Client: The target is an integrase-like protein from Flavobacteriaceae: MKIHILFVLSKGEINSKGLCPIRCRITYNKKRKAFNTGLFVSPKYWNSRKQKILDSFEKSEFSNKQLSLISNAINQAFLILQIQEKDFTVEDVYKLYKGEKLEKEYHTVECFESYLEELKSLIGIDLKQSTWNKFYYVKNDLVSFMLIKERKLDIINRFFGIILA
The starting minibinder is: SEVEELKAEIDELDISDEAKRLLKMMVRLGAGRDISAMEQAIKDLQDYIENNPIDKENRRLYYIFLRNLNLKIIILQSQ

Predicted starting complex, target first:
């Protein structure tokens, strides 16, 4: 039994800019689950047969790469469930896919901290101290919020170590 | 032990006592080989997620726990 992945336009939900949300629909064992990809396209630039945004549309390369990454992540989740060779549902595939995506999002604070350290060397050259201070205060607010995220990331990584031992 | 240290870290999270219990159970089970108990723990956390108000960040944490314990089951079944 194979999983089927289909990107579809939600034509009833066109936004004020004339862009239509792209949804992902996964089908397995006669059941299906749909979710928003977070990507939008003008309907005339969507090729449903090729499952791609036409190259003439703005940001088509980025959006098509994102669609491909979504498809690959879903196939990876499906393969994991297939290897265990027990009954599972399309909802199980979605939940596993979603957990993998959320883990990758935890790295944002590390990128932001690295960026602020690089900017520090530019103070007095291309960047005012007051501007850097504003970014620093935004980082501190984010880090206070993200202290729970870093603790959660540490917990996640240590749990992963336990299961692999 | 690593299991007990991690359970203590879970106790420090700002989540419900039921969520703490569920996550600590999964950590303990992840160190063992009891697949039937792992499957039940996965179902219990799935039910908790579906029946309780959960903020976005904690929902992410719970789904990753589900993924990790499912991976453990796959590893054990491949041996």
């Amino acid at each position: 039994m194979k999983i089927h992945i289909l990107f579809v336009l939600s034509k009833g939900e066109i936004n004020s800019k004339g862009l239509c949300p792209i949804r992902c629909r996964i089908t397995y064992n006669k059941k299906r689950k749909a979710f928003n990809t977070g990507l939008f396209v003008s309907p005339k630039y969507w090729n449903s047969r090729k499952q791609k945004i036409l190259d003439s549309f703005e940001k088509s390369e980025f959006s098509n790469k994102q669609l491909s990454l979504i498809s690959n992540a879903i196939n990876q989740a499906f393969l994991i469930l297939q290897i265990q060779e027990k009954d599972f549902t399309v909802e199980d595939v979605y939940k596993l896919y979603k957990g993998e995506k959320l883990e990758k999002e935890y790295h944002t604070v590390e990128c932001f901290e690295s960026y602020l350290e690089e900017l520090k060397s530019l103070i007095g050259i291309d960047l005012k101290q007051s501007t850097w201070n504003k970014f620093y205060y935004v980082k501190n607010d984010l880090v206070s919020f993200m202290l729970i995220k870093e603790r959660k990331l540490d917990i996640i990584n240590r749990f992963f170590g336990i299961i692999l031992a | 032990s690593e299991v007990e240290e991690l359970k203590a870290e879970i106790d420090e999270l700002d989540i419900s006592d039921e969520a703490k219990r569920l996550l600590k159970m999964m950590v303990r089970l992840g160190a063992g080989r009891d697949i039937s108990a792992m499957e039940q723990a996965i179902k219990d956390l799935q039910d908790y997620i579906e029946n309780n108000p959960i903020d976005k960040e904690n929902r992410r944490l719970y789904y990753i726990f589900l993924r990790n314990l499912n991976l453990k089951i796959i590893i054990l079944q491949s041996q």

Consultant: All structures and binding effects here are model predictions, so experiments might show something different.

Client: Does R67F improve or worsen binding?

Consultant: It improves predicted binding and becomes the parent sequence. The starting binder has no reliable placement on the target. With Phe67, on its fourth helix, it settles against the target's Gln76, Ile80, Tyr115 and Leu142, adding a backbone hydrogen bond to Gln76. This largely hydrophobic patch probably suits an aromatic ring better than a charge.

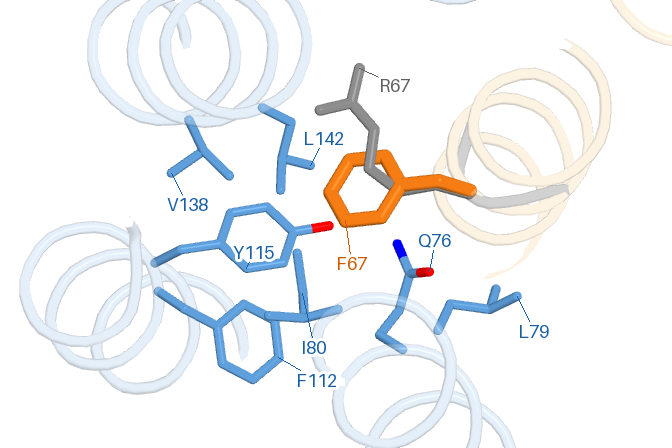
R67F near target Gln76, Ile80, Tyr115 and Leu142, with the old binder overlaid on the new pose (old side chain gray, new orange, target blue). Only one of the repeated predictions is pictured each time, with dashes for its possible hydrogen bonds; the text counts only contacts that most of the models share.

Client: Where does R60W+N68Y+S78Y land relative to the parent sequence?

Consultant: Far below it, with no dependable pose predicted. These fourth-helix mutations replace Arg60, which salt-bridges to target Glu85, and Asn68 and Ser78, which touch target Phe159 and Leu122, respectively. Three large rings may crowd the interface, but none can be blamed individually.

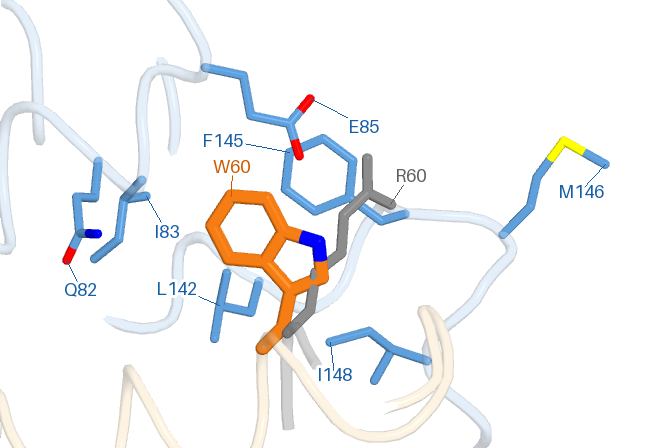
R60W near target Ile83, Glu85 and Met146.

Client: Would the Y63L variant lose grip?

Consultant: No, its predicted grip tightens, so Leu63 stays. Both side chains meet target Gln82 and Ile83, while binder Arg60 loses its hydrogen bond to the target's Met146 backbone. The contacts don't explain the gain, though compact leucine may fit Ile83 better.

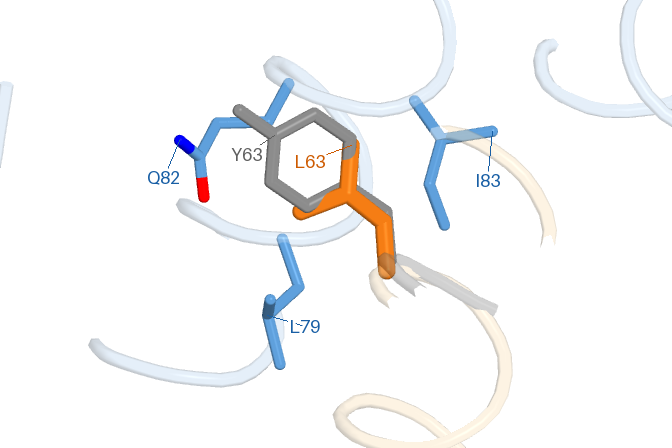
Y63L beside target Leu79, Gln82 and Ile83.

Client: Would E9N+D47G+K72P bind less well than the parent sequence?

Consultant: Yes, far less well in the model, which cannot place it reliably. In the parent sequence, Glu9 touches target Ile155, Asp47 pairs with target Lys2, and Lys72 hydrogen-bonds to the target's Ile163 backbone. Besides removing those side chains, the mutations put glycine and proline into helices, which may destabilize them.

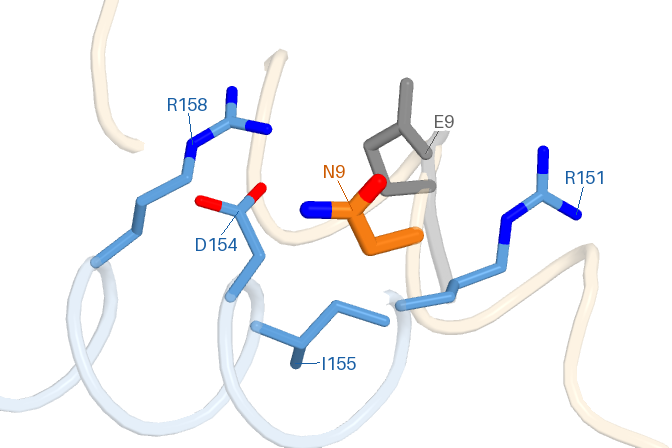
E9N near target Arg151, Ile155 and Arg158, overlaid on the earlier pose.

Client: Tell me plainly whether Q77E helps or harms.

Consultant: Neither, by prediction, so Gln77 stays. Glutamate keeps the hydrogen bonds to target Ser68 and Asn72, trading a backbone bond to target Lys65 for contact with Leu69. Either polar side chain appears adequate at this end of the fourth helix.

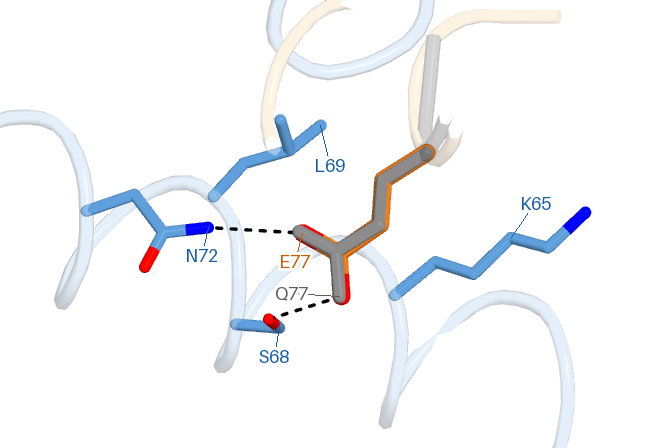
Q77E among target Lys65, Ser68, Leu69 and Asn72.

Client: Is the binder worse after V3I+D47L+L69D?

Consultant: Yes, it is predicted to be much worse, with no settled pose. Binder Val3 previously touches target Ile162, and Leu69 touches target Phe159. Asp69 brings a charge to that nonpolar surface, while Leu47 cannot salt-bridge to target Lys2. Either could contribute.

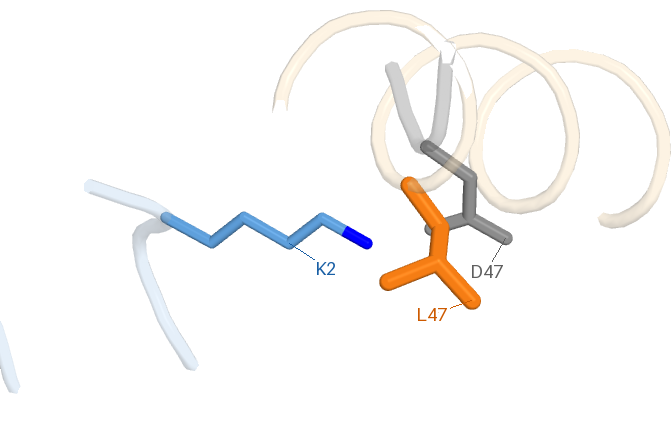
D47L near target Lys2, overlaid on the earlier pose.

Client: Is E50L an improvement or a setback?

Consultant: A large predicted setback. Glu50, on the binder's third helix, pairs with target Lys2. Leucine instead meets target Phe78 and Leu79 in a shifted pose, where binder Arg60 regains its bond to target Met146 but Gln77 loses its bond to target Ser68. The charge pair may help position the binder.

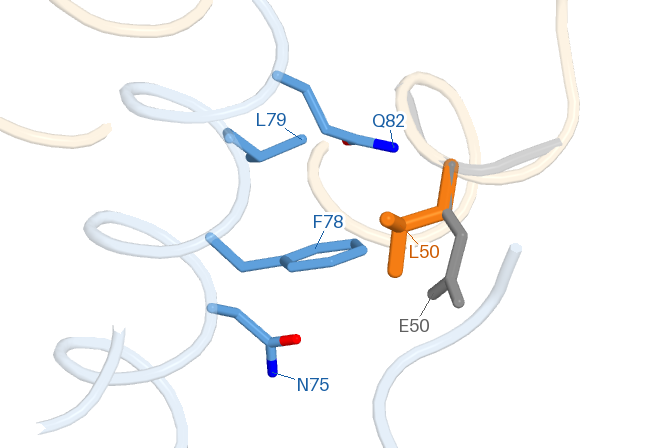
E50L near target Phe78 and Leu79, with the old binder overlaid on the new pose.

Client: How does G30L+I64Y+Q79Y compare with the parent sequence?

Consultant: Its predicted binding is far weaker. Leu30, on the second helix, rests against target Phe159, Ile162 and Ile163, which glycine only grazes. Tyr64 extends beyond target Ile156 to Ile83, Leu142 and Met146. However, the terminal residue loses its backbone bond to target Lys65, and binder Val3, Leu69 and Leu71 lose contacts. The added bulk may disturb the fit.

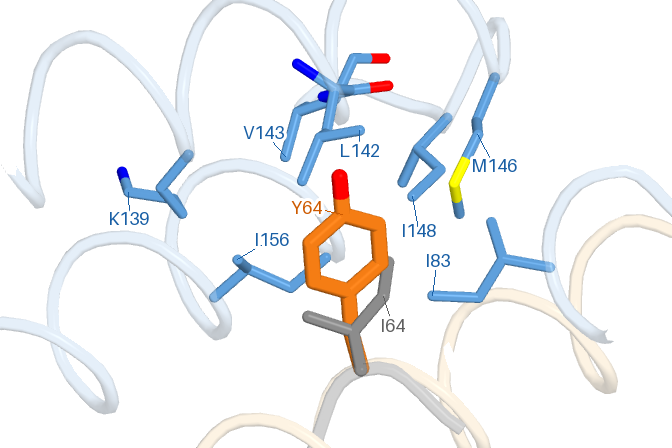
I64Y among target Ile83, Leu142, Met146 and Ile156.

Client: Would L63R loosen the binder's hold?

Consultant: Yes, the modelled hold loosens. Arginine touches target Gln82 and Ile83 just as leucine does, so contacts alone don't account for it. Since leucine also beats tyrosine, this spot seems to prefer a compact, wholly nonpolar side chain.

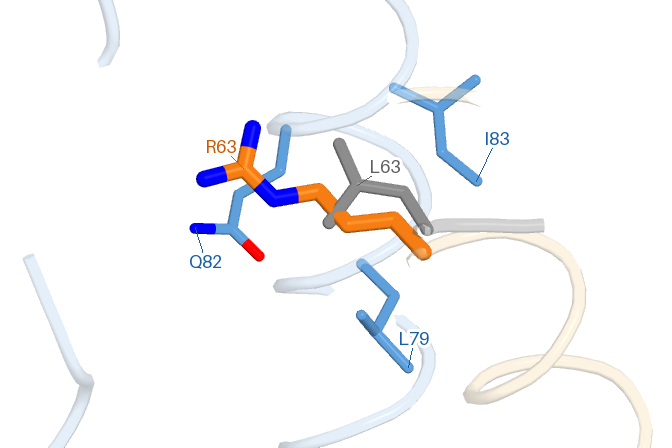
L63R beside target Leu79, Gln82 and Ile83.

Client: Would K56R+R60Q+N68F bind less well?

Consultant: No, it is predicted to bind far better and becomes the parent sequence. Arg56 preserves lysine's salt bridge to target Glu85. Gln60 gives up its own bridge to Glu85 but hydrogen-bonds to the target backbone at Ile83 and Leu147. Where Asn68 touches target Phe159 and Ile163, Phe68 nestles among Lys139, Ile156, Phe159 and Phe160.

Elsewhere, binder Ser78 gains a backbone bond to target Gly124, while Val3, Leu69 and Leu71 lose contacts. Hydrophobic burial and backbone bonding plausibly both help, but this step cannot divide the credit.

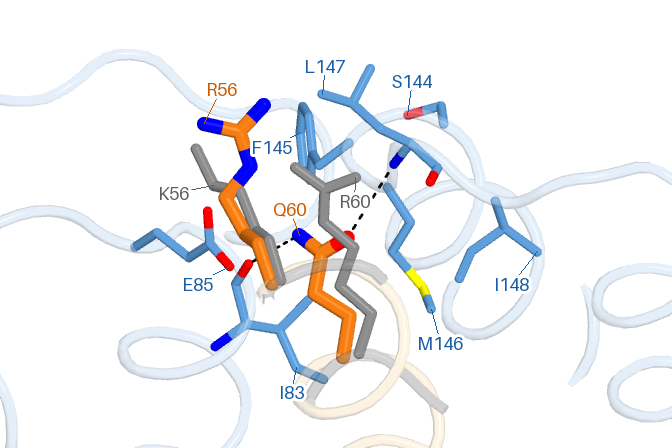
R60Q and K56R near target Ile83, Glu85, Met146 and Leu147.

Client: Does L6W help or harm?

Consultant: It harms predicted binding. Leu6, on the first helix, lies against target Ile155, Arg158 and Phe159, and tryptophan also reaches Ile162. But binder Glu2 loses its salt bridge to Arg158, which Glu9 takes up, and binder Ile10 leaves Ile155. The large ring may displace its neighbors.

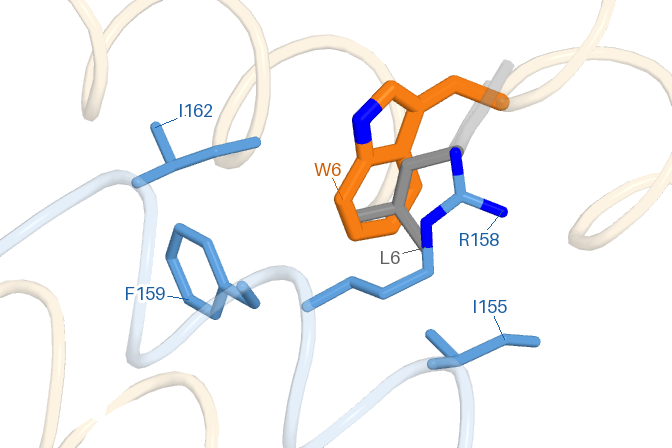
L6W against target Ile155, Arg158, Phe159 and Ile162.

Client: Does I75L make a worse binder?

Consultant: Yes, the prediction is worse. Both isomers, late in the fourth helix, touch target Leu127 and Phe135. The contacts offer no explanation, though isoleucine's branching may fit more snugly.

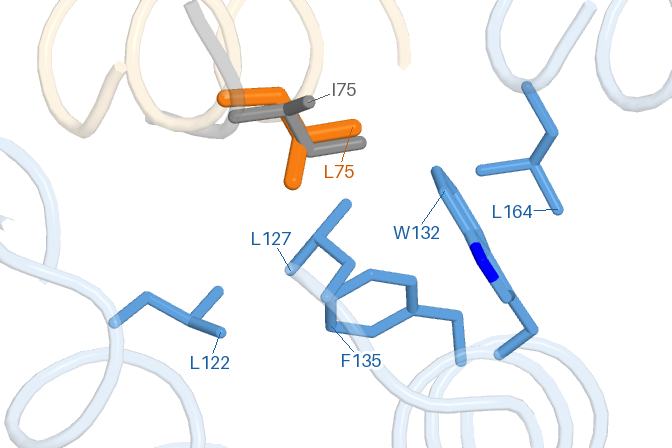
I75L near target Leu127, Trp132 and Phe135.

Client: Is binding better or worse with L66F?

Consultant: Much worse, according to the model. Binder Leu66 rests on target Leu79, whereas phenylalanine merely brushes target Phe135 in an altered pose. Despite some new contacts, binder Asp47 loses its bridge to target Lys2, and Arg56 loses contact with target Glu85. The ring probably cannot fit where leucine sits.

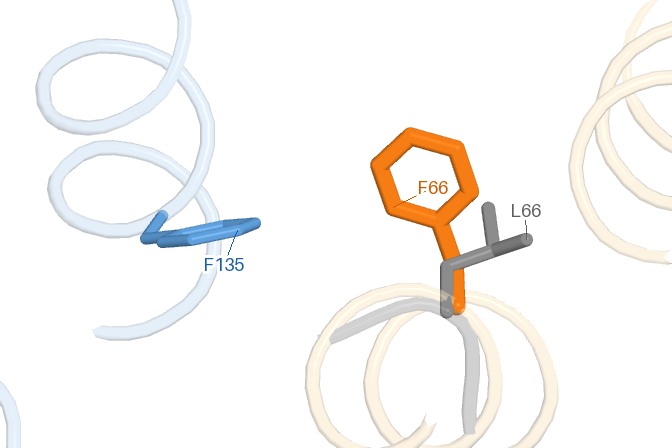
L66F near target Phe135, with the old binder overlaid on the new pose.

Client: Where does L6F+G30A+E57M rank against the parent sequence?

Consultant: Far below it in predicted binding. Phe6 reaches target Ile162 and, as with tryptophan, binder Glu2 loses its bridge to target Arg158. Ala30 makes closer contact with target Phe159. Met57 forfeits glutamate's salt bridge to target Lys152 and hydrogen bond to the Lys149 backbone. That loss is a plausible cause, but it isn't isolated.

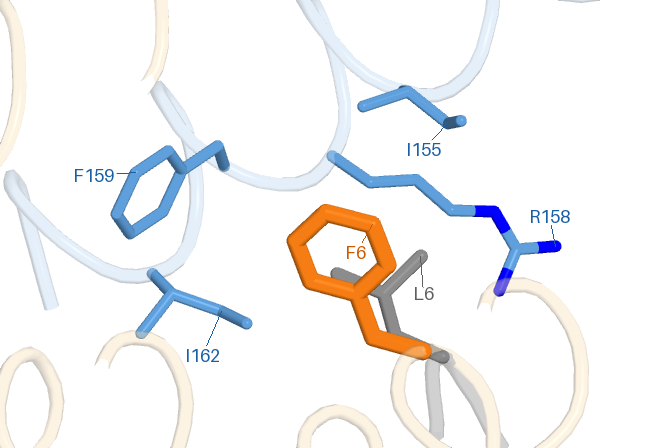
L6F against target Ile155, Arg158, Phe159 and Ile162.

Client: Would the grip weaken with L6A?

Consultant: Yes, it is expected to weaken. Alanine keeps contact with target Arg158 but cannot reach Ile155 or Phe159, and binder Gln60 and Ser78 each lose a hydrogen bond. With the larger rings also faring poorly, leucine looks well sized here.

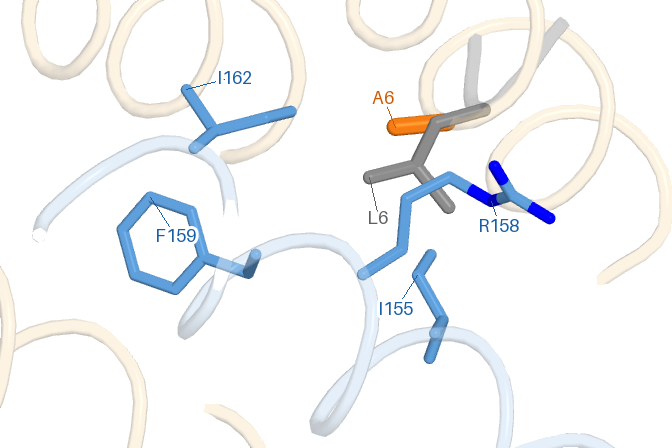
L6A near target Ile155, Arg158 and Phe159.

Client: Would Q60K bind less well than the parent sequence?

Consultant: Yes, less well by prediction. Lysine gains a salt bridge to target Glu85 and a bond to the Met146 backbone, but gives up glutamine's bonds to the Ile83 and Leu147 backbone. An amide, able to both donate and accept hydrogen bonds, seems more useful here than a charge.

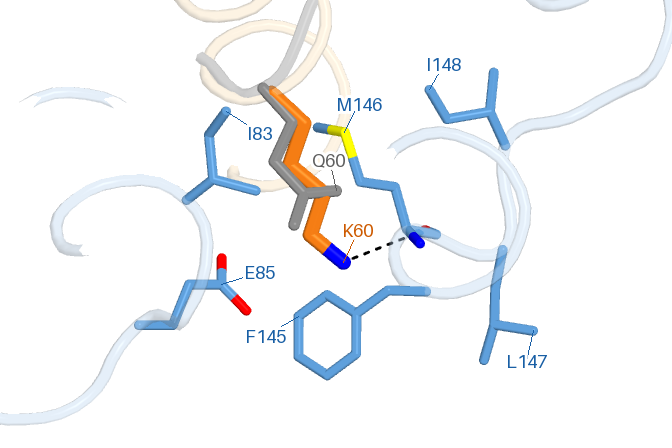
Q60K near target Ile83, Glu85, Met146 and Leu147.

Client: Which design is best overall?

Consultant: The one carrying K56R+R60Q+Y63L+R67F+N68F, predicted to bind far better than the start, with a confident interface: SEVEELKAEIDELDISDEAKRLLKMMVRLGAGRDISAMEQAIKDLQDYIENNPIDRENRQLYLIFLFFLNLKIIILQSQ

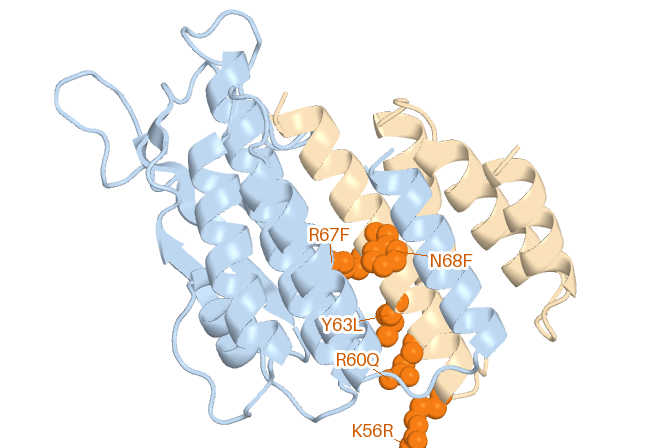
The final complex, with the target pale blue, the binder pale orange and changed side chains as orange spheres.

Client: What does this target want from a binder?

Consultant: The predictions favor a fourth helix with a closely fitted hydrophobic face. Binder Phe67 lies against target Ile80 and Leu142, and Phe68 against Phe159 and Phe160, though Phe68's benefit is never isolated. Medium aliphatic side chains suit binder positions 63, 66 and 75 (leucine, leucine and isoleucine), as does leucine at position 6 on the first helix.

Around that core, they favor binder Gln60 bonding to the target backbone and Glu50 beside target Lys2. The best design also pairs Glu2, Asp47, Arg56 and Glu57 with target Arg158, Lys2, Glu85 and Lys152, respectively. The predictions argue against arginine at binder positions 63 and 67, rings at 6 and 66, alanine at 6, lysine at 60, and trading the charge at 50 for a hydrophobic side chain.